Reading an antibody interface on a cupin domain

The starting design was an antibody Fv whose two variable domains, VH and VL, sat across strands and loops of its target, a cupin domain-containing protein from Pseudomonadota.

Target sequence: MDSEGMTVAVAKKDQARYVEGRRAFFKYRDLGVTDATHRRIRAQITEAETGMSKPTGWHVHKCEAQFVYMLNGWVDLEFADRKVRLSAGDSILIPGGTPHNETGTSDTFELLEISLPADMGTEPCAPPAGH

Starting design: VH: DVQLQESGPSLVKPSQTLSLTCSVTGDSNTNGIWSWIRKFPGNRLEYMGYVLNSGSTKYNPSLKSRISITRDTSKNQYYLDLNSVTTEDTATYYCANSLMSYWGQGTLVTVSA VL: DIVLTQSPATLSVTPGNSVSLSCRASQSVGEHVHWYQQKSHESPRLLIKYVWMRHSGIPSRFRGRGRGTRFRLSINSVETEDFGMYFCQQDNEFPYTFGGGTKLEIK

Co-folded model of the target and the binder:
Amino acid sequence: MDSEGMTVAVAKKDQARYVEGRRAFFKYRDLGVTDATHRRIRAQITEAETGMSKPTGWHVHKCEAQFVYMLNGWVDLEFADRKVRLSAGDSILIPGGTPHNETGTSDTFELLEISLPADMGTEPCAPPAGH
Amino acid sequence: DVQLQESGPSLVKPSQTLSLTCSVTGDSNTNGIWSWIRKFPGNRLEYMGYVLNSGSTKYNPSLKSRISITRDTSKNQYYLDLNSVTTEDTATYYCANSLMSYWGQGTLVTVSA
Amino acid sequence: DIVLTQSPATLSVTPGNSVSLSCRASQSVGEHVHWYQQKSHESPRLLIKYVWMRHSGIPSRFRGRGRGTRFRLSINSVETEDFGMYFCQQDNEFPYTFGGGTKLEIK
């Protein structure tokens, strides 16, 4: 890390700070990590009361890595070589440049998402052959 | 460790197709973006485009429909075809992985009559 | 296309001194800037990804900072092996683009 340093960030659930995110009907709870790390890391909780109705579409992230840990509910993911369901207690690391598609969720879910850097670039891509 | 090596002709005539191969050893299928970059005389770098392990591609609009990047994952090879070349396509051509963490050694291609 | 402007074009330094290289983007690129070194007759080598993440094997004397449109690469206590060309590159918006380079040379 450089000379800017990081600071300690504490996010208490009873003082939750919600921010805007990609989908208006999901709630995104900011954990103060982006500011504390000078945008090197983002950590947020995604909460859903209504699941997704359509897959996100195949895409890649322009990042070092994305990490997801499921707290409640489930999420289905599709990769070129496999399909994966993440349920509560499961996690996944998705390296940057890996094509994937979120294909479904439970009606309610809660997950932790961490990305490096905080601004995780996303580019759509064609489905892999046979998808 | 991943090692990349470009191969192909060093001299191509105008109006022909420039075809290059990138051979990969040390296998890093976890890197999903495979790029072609060229360096013109005078140290100007141009990002030409990429192919993903899925086969999905993206090309610099400056190359329009002249460029094709393809792959053969069974051989760990990636290919560049550049159609209808002119002397302005004279450059050193590099292949690289998704974050350009590893680059090939480069191959100089001269386009001249 | 996003234009990256590097300055100075040439930077002369005595080994042991520290330098700072500038890269300015024509529009915001967030943290999606990377730095490469290219020595004579060699391929580019990734130094820094995402502004500040040193690539594996890169000495700690190389440091990056910036965000948005202004980025810097610092080299503390320049060593003789550090002389060569330095390029910044953005991948925030396609087509990805490179800066014109800064030549670091012995004073």
């Amino acid at each position: 890390m450089d000379s800017e340093g990081m600071t300690v960030a504490v996010a208490k659930k009873d003082q939750a700070r919600y921010v805007e995110g990609r989908r208006a009907f999901f709630k995104y709870r900011d954990l103060g990590v982006t500011d504390a790390t000078h945008r090197r890391i983002r950590a947020q909780i995604t909460e859903a009361e209504t699941g997704m109705s359509k897959p996100t579409g195949w895409h890649v992230h322009k990042c070092e890595a994305q990490f997801v840990y499921m707290l409640n509910g489930w999420v289905d993911l599709e990769f070129a070589d496999r399909k994966v369901r993440l349920s509560a207690g499961d996690s996944i690391l998705i390296p940057g440049g890996t094509p994937h598609n979120e294909t479904g969720t439970s009606d309610t879910f809660e997950l932790l998402e961490i990305s490096l850097p905080a601004d995780m670039g996303t580019e759509p891509c064609a489905p892999p052959a046979g998808h | 460790d991943v090692q990349l090596q470009e191969s192909g002709p060093s001299l191509v005539k105008p109006s022909q197709t420039l075809s290059l191969t990138c051979s990969v050893t040390g296998d890093s299928n976890t890197n999903g973006i495979w790029s072609w970059i060229r360096k013109f005389p005078g140290n100007r770098l141009e990002y030409m485009g990429y192919v993903l392990n899925s086969g999905s591609t993206k090309y610099n609009p400056s190359l329009k429909s002249r460029i094709s990047i393809t792959r053969d994952t069974s051989k760990n090879q990636y290919y560049l075809d550049l159609n209808s070349v002119t002397t302005e396509d004279t450059a050193t051509y590099y292949c690289a992985n998704s974050l350009m963490s590893y680059w090939g050694q480069g191959t100089l291609v001269t386009v001249s009559a | 296309d996003i234009v990256l402007t590097q300055s100075p074009a040439t930077l002369s330094v005595t080994p042991g001194n520290s330098v700072s290289l500038s890269c300015r983007a024509s529009q915001s690129v967030g943290e999606h800037v990377h730095w490469y070194q290219q020595k004579s007759h060699e391929s580019p080598r990734l130094l820094i990804k995402y502004v500040w993440m040193r690539h594996s094997g890169i000495p700690s004397r190389f440091r990056g900072r910036g965000r948005g449109t202004r980025f810097r690469l610092s080299i503390n206590s320049v060593e003789t092996e550090d002389f060569g060309m330095y390029f910044c590159q953005q991948d925030n918006e396609f087509p990805y683009t490179f800066g014109g380079g800064t030549k670091l040379e012995i004073k």

Every structure and effect on binding here was computed, not measured. Numbering is sequential along each chain. Binder residues are marked VH or VL, and unmarked residues are the target's.

On one side, VH Y50 hydrogen-bonded to E123 and VH K58 formed a salt bridge with it, while their neighbours rested on C125, A126 and P128. On the other, VL Y50 lay across K62, C63, E64 and P117, and VL K49 paired with E64. VL H32 bonded to the backbone of D119.

The first variant changed E to Q at VL position 31 and W to Q at VL position 52. Binding was expected to increase relative to the start. The glutamate had paired with R39 but sat near the similarly charged D119. Glutamine instead bonded to the backbones of both, so relief of repulsion plausibly outweighed the lost salt bridge. VL Q52 kept the tryptophan's contact with R40 and added a hydrogen bond to the H38 backbone. Either mutation could have helped, and this variant became the current lead.

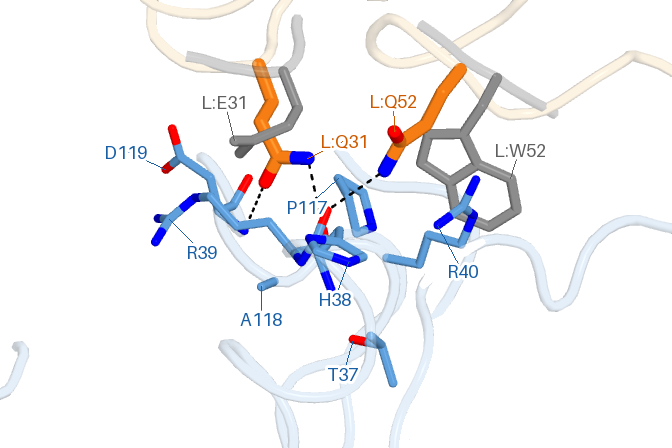
VL E31 to Q and VL W52 to Q near H38, R39, R40 and D119, with old side chains gray, new ones orange and target residues blue. Dashes in these pictures mark polar contacts in a single prediction; the description keeps to bonds found in a majority of the models.

With Q to S at VL position 31 and H to F at VL position 32, predicted association deteriorated sharply. The model could not place this variant reliably. Serine has less reach than glutamine, and phenylalanine cannot make histidine's hydrogen bond, so both may have loosened the hold around D119.

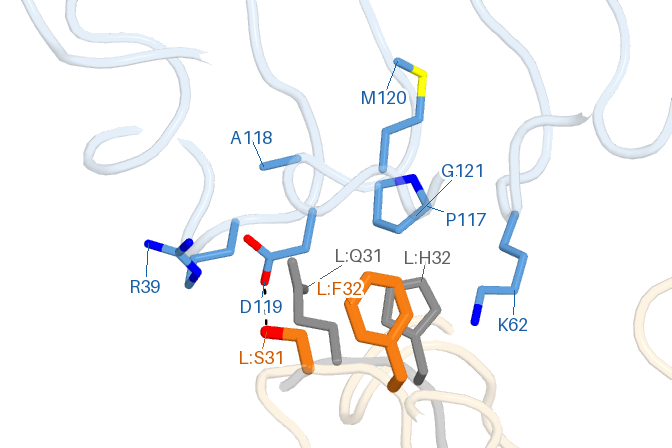
VL Q31 to S and VL H32 to F near R39, K62 and D119.

The variant with Q to V at VL position 31, R to Y at VL position 54 and N to F at VL position 92 was predicted to bind far more weakly than the current lead. Its placement was uncertain. Valine lacks the amide that had bonded to R39 and D119, and tyrosine lacks the charge that had paired with D2. VL N92 had bonded to K62 through its own backbone, making that substitution harder to interpret.

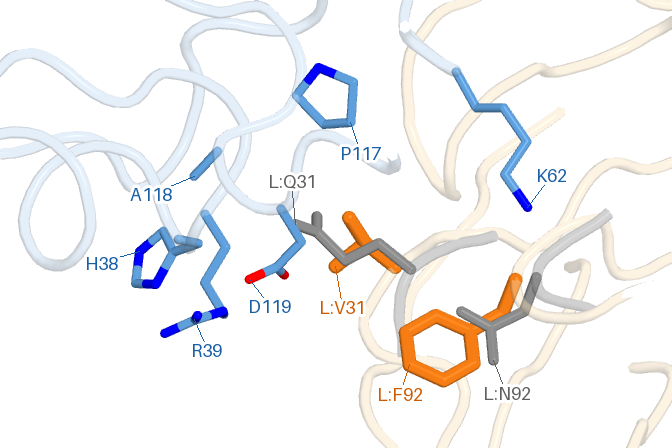
VL Q31 to V and VL N92 to F near R39, K62 and D119.

For N to Q at VH position 31, S to T at VH position 54 and D to N at VL position 91, the call was that predicted binding went up. Their own contacts hardly explained it: VH 31 still grazed T98, VH 54 still met P99 and P128, and the VL 91 backbone still bonded to K62. Elsewhere, VL Q31 reached P117 and VL Y50 gained bonds to the K62 and E64 backbones, although VL K49 lost its packing against E64. The benefit may have been indirect. All three mutations entered the current lead.

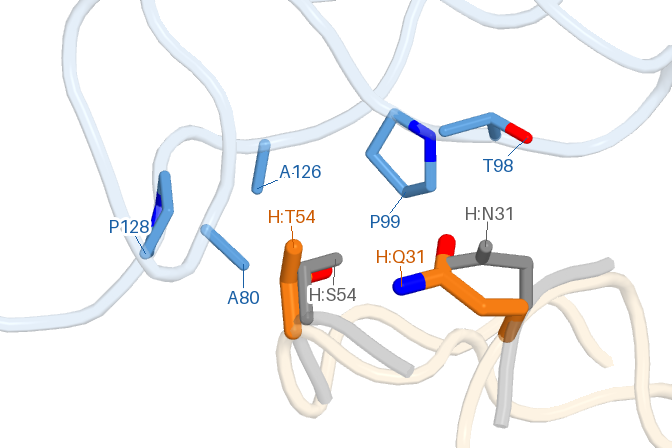
VH S54 to T and VH N31 to Q near T98, P99 and P128.

Q to S at VL position 31 with H to Y at VL position 32 was computed to be strongly negative for binding. No dependable arrangement emerged. Tyrosine's hydroxyl offered no rescue over phenylalanine, suggesting that a larger ring fitted poorly between K62 and D119, though both variants also carried the serine.

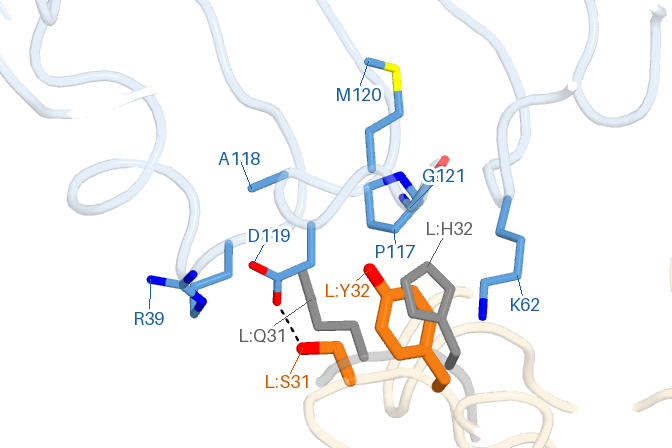
VL H32 to Y and VL Q31 to S near R39, K62 and D119.

Once K to S at VH position 58, M to L at VL position 53 and Y to E at VL position 96 were introduced, binding was expected to decrease greatly. In the current lead, VH K58 and VL Y96 both held E123, while VL M53 only brushed P117. None of the replacements kept a lasting contact. Removing a positive charge and adding a negative one probably made this region unwelcoming to E123.

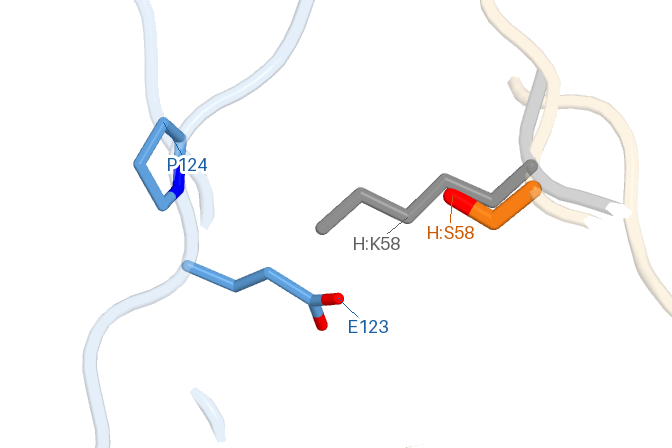
VH K58 to S near E123 and P124.

With L to F at VH position 99, M to L at VL position 53 and Y to E at VL position 96, modelled association deteriorated severely. The complex was too uncertain to inspect. The leucine and methionine had made only glancing contacts, so replacing the hydrogen-bond donor to E123 with a like charge was the likeliest cause.

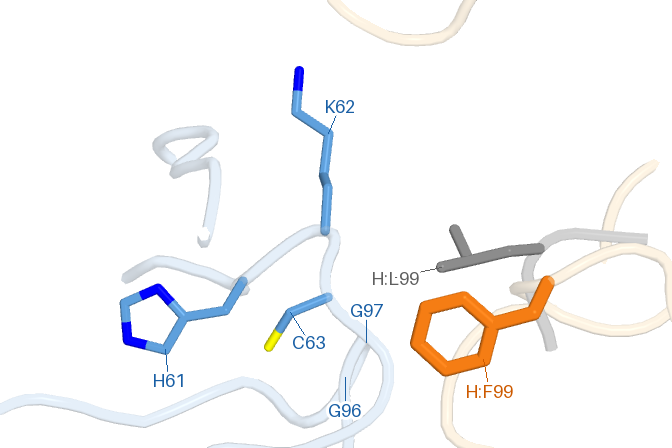
VH L99 to F near K62, C63 and G97, with the variant laid onto the earlier design's pose.

The variant with K to S at VH position 58, L to F at VH position 99 and M to L at VL position 53 was predicted to bind more weakly than the current lead. Phenylalanine settled against K62, G96 and G97, and VL L53 skimmed R40, but the salt bridge to E123 vanished. That loss may have outweighed the added packing. The milder decline was consistent with VL Y96 being retained.

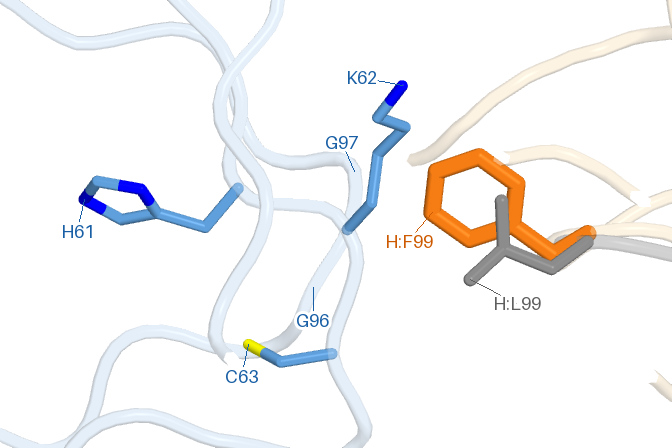
VH L99 to F near K62, G96 and G97.

For Q to W at VL position 31 and Y to H at VL position 96, predicted binding was far down. The model found no convincing fit. Tryptophan may have been too bulky for the space between R39, P117 and D119, and histidine too short to reach E123 as tyrosine had.

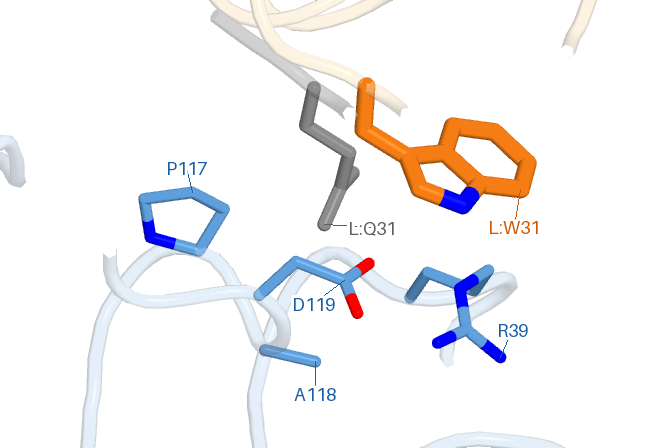
VL Q31 to W near R39, P117 and D119.

Y to L at VH position 50 with N to G at VL position 92 gave a strongly negative computed outcome. The binder's position was unresolved. Leucine could not donate the tyrosine's hydrogen bond to E123, and glycine may have made the stretch of backbone that bonded to K62 too flexible.

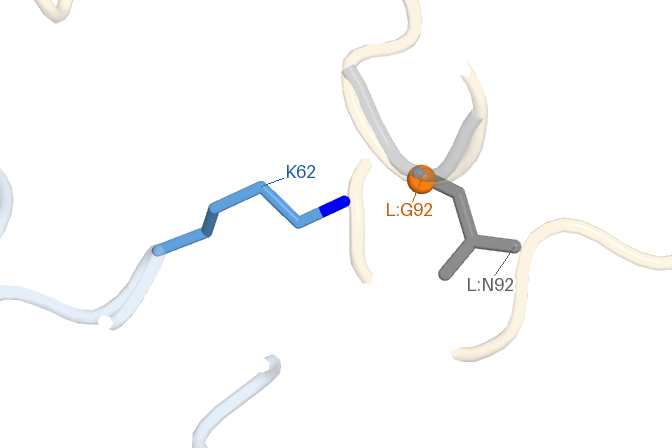
VL N92 to G near K62, with the variant laid onto the earlier design's pose.

After T to R at VH position 30, M to L at VL position 53 and Y to E at VL position 96, binding was expected to fall steeply. VH 30 engaged the target neither before nor after, and VL L53 gained contact with L116. VL E96 again lost hold of E123, while VL H32 traded its bond to the D119 backbone for one to K62. The glutamate remained the chief suspect, although it always came with the leucine.

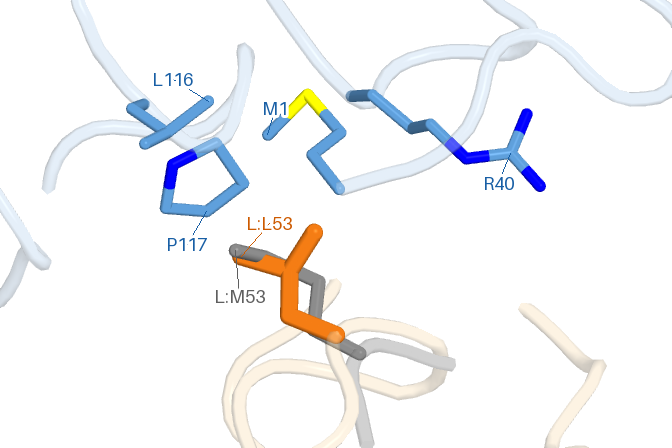
VL M53 to L near R40, L116 and P117.

With G to A at VH position 32, Y to L at VL position 50 and N to Q at VL position 92, predicted association worsened greatly. No trustworthy complex resulted. VL Y50 had combined broad packing with bonds to the backbone from K62 to E64, which leucine's side chain could not supply. The other mutations might also have disturbed backbone bonds, from VH G32 to G97 and from VL N92 to K62.

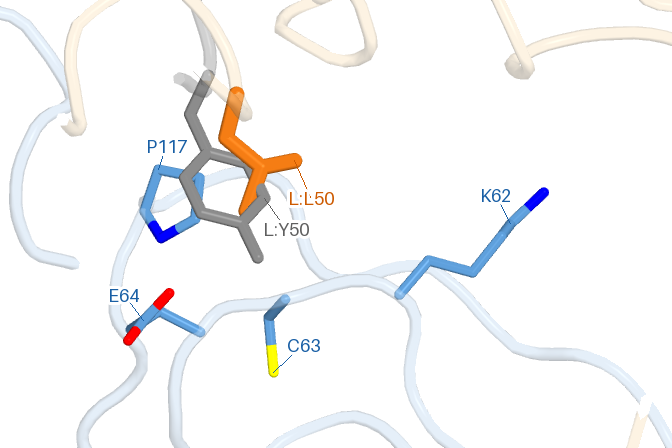
VL Y50 to L near K62, C63, E64 and P117.

The variant with Q back to N at VH position 31, K to A at VH position 58 and Q to S at VL position 31 was expected to bind more weakly than the current lead. VH 31 still grazed T98, but alanine gave up the salt bridge to E123. VL S31 retained only its own backbone's bond to D119, suggesting that glutamine's length was needed to span R39, P117 and D119.

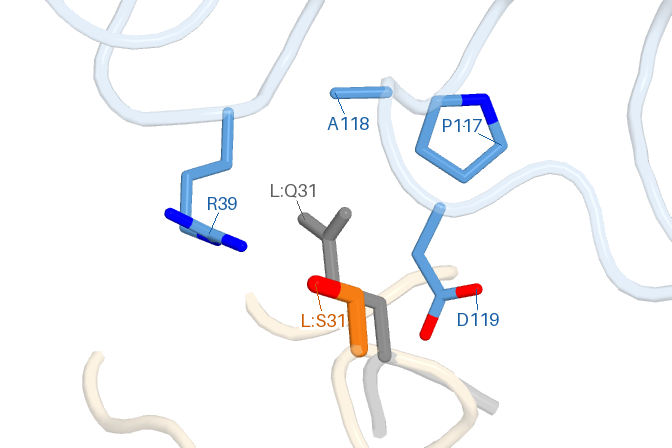
VL Q31 to S near R39, P117 and D119.

For S to T at VH position 56, K to R at VH position 58 and F to L at VL position 94, predicted binding was down. Threonine kept the bond to the A126 backbone and added packing against C125 and A126, while leucine lost a faint touch on E123. Arginine left E123 for the backbone of P124. Preserving the charge had not preserved the salt bridge, so lysine's geometry probably mattered too.

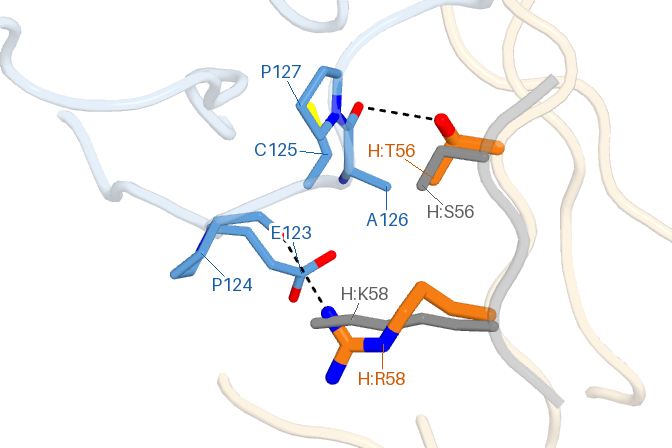
VH S56 to T and VH K58 to R near E123, P124, C125 and A126.

S to N at VH position 56, L to Y at VH position 99 and Y to K at VL position 50 were together computed to be negative for binding. The binder sat differently: VL K50 paired with D107 and met T50, M52 and S53, VH Y99 lay against K27 and E49, and VH N56 had no steady partner. Losing the ring that covered K62 to E64 may have released the binder from its original site.

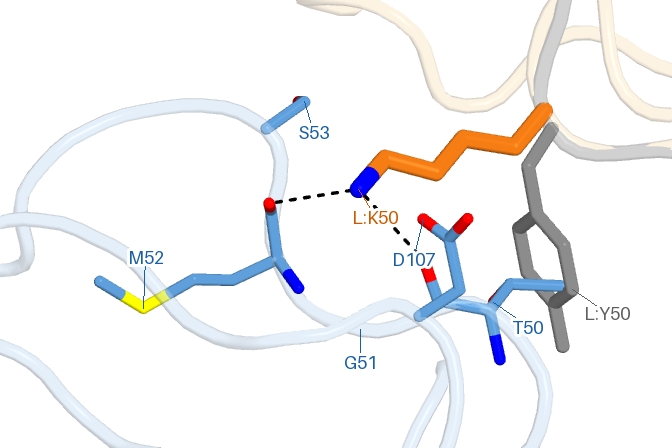
VL Y50 to K near T50, M52, S53 and D107, with the old binder laid onto the new pose.

Once T to N at VH position 54, L to P at VH position 99 and Y to G at VL position 50 were made, binding was expected to decrease greatly. The binder shifted. Asparagine kept contact with target P99 and bonded to the A126 backbone, and the new proline met C63, E64 and G96. These contacts apparently could not compensate for glycine, which retained none of the tyrosine's interactions. VL Q31 also lost its bond to R39.

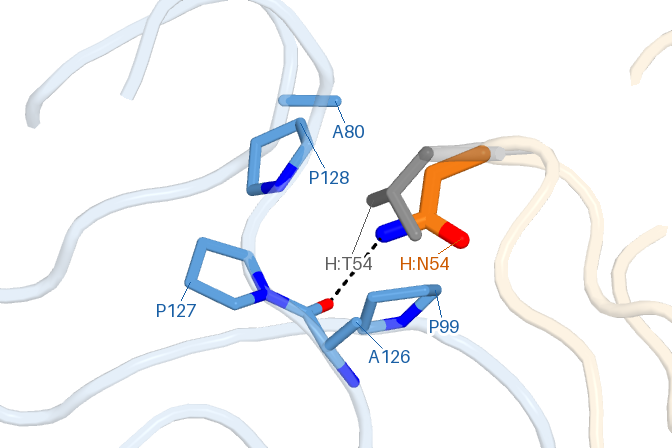
VH T54 to N near target P99, A126 and P128.

With N to D at VH position 53, L to F at VH position 99 and N to K at VL position 92, predicted association improved. Phenylalanine pressed against K62 and G97 where leucine had scarcely reached the target, this time with the partners of E123 intact. VL K92 kept the backbone bond to K62. VH D53 lost contact with target P99, and VL Y50 lost its bonds to the K62 and E64 backbones. Better filling by the ring was a plausible reason for the gain, but was not isolated. All three mutations were kept.

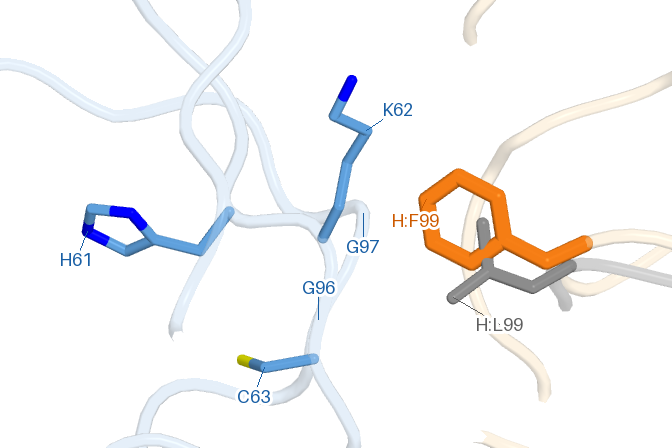
VH L99 to F near H61, K62 and G97.

This variant was the best overall, with a confidently modelled interface and far better predicted binding than the start. It carried VH Q31, D53, T54 and F99, together with VL Q31, Q52, N91 and K92.

Final design: VH: DVQLQESGPSLVKPSQTLSLTCSVTGDSNTQGIWSWIRKFPGNRLEYMGYVLDTGSTKYNPSLKSRISITRDTSKNQYYLDLNSVTTEDTATYYCANSFMSYWGQGTLVTVSA VL: DIVLTQSPATLSVTPGNSVSLSCRASQSVGQHVHWYQQKSHESPRLLIKYVQMRHSGIPSRFRGRGRGTRFRLSINSVETEDFGMYFCQQNKEFPYTFGGGTKLEIK

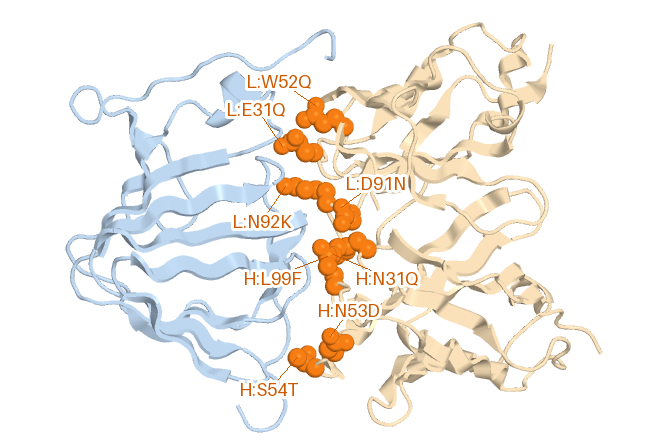
The final complex, with the target pale blue, the binder pale orange and side chains that differ from the start as orange spheres.

Because mutations always came in groups, the preferences at single positions are inferences. Around E123, the predictions favor lysine at VH 58 and hydrogen-bonding tyrosines at VH 50 and VL 96. Over K62 to E64, they favor tyrosine at VL 50, supported by VL K49, with phenylalanine at VH 99 reaching toward G97. Around R39 and D119, they favor neutral glutamine at VL 31 and histidine at VL 32, polar side chains able to bond to the target's backbone. VL 91 and VL 92 bonded to K62 through their own backbones, leaving their side-chain needs less clear.

The predictions argue against acidic side chains beside D119 or E123, against shorter or much bulkier residues at VL 31, and against larger rings at VL 32. They also disfavor replacing VL Y50 or any of the three bonding partners of E123, even when packing is gained elsewhere.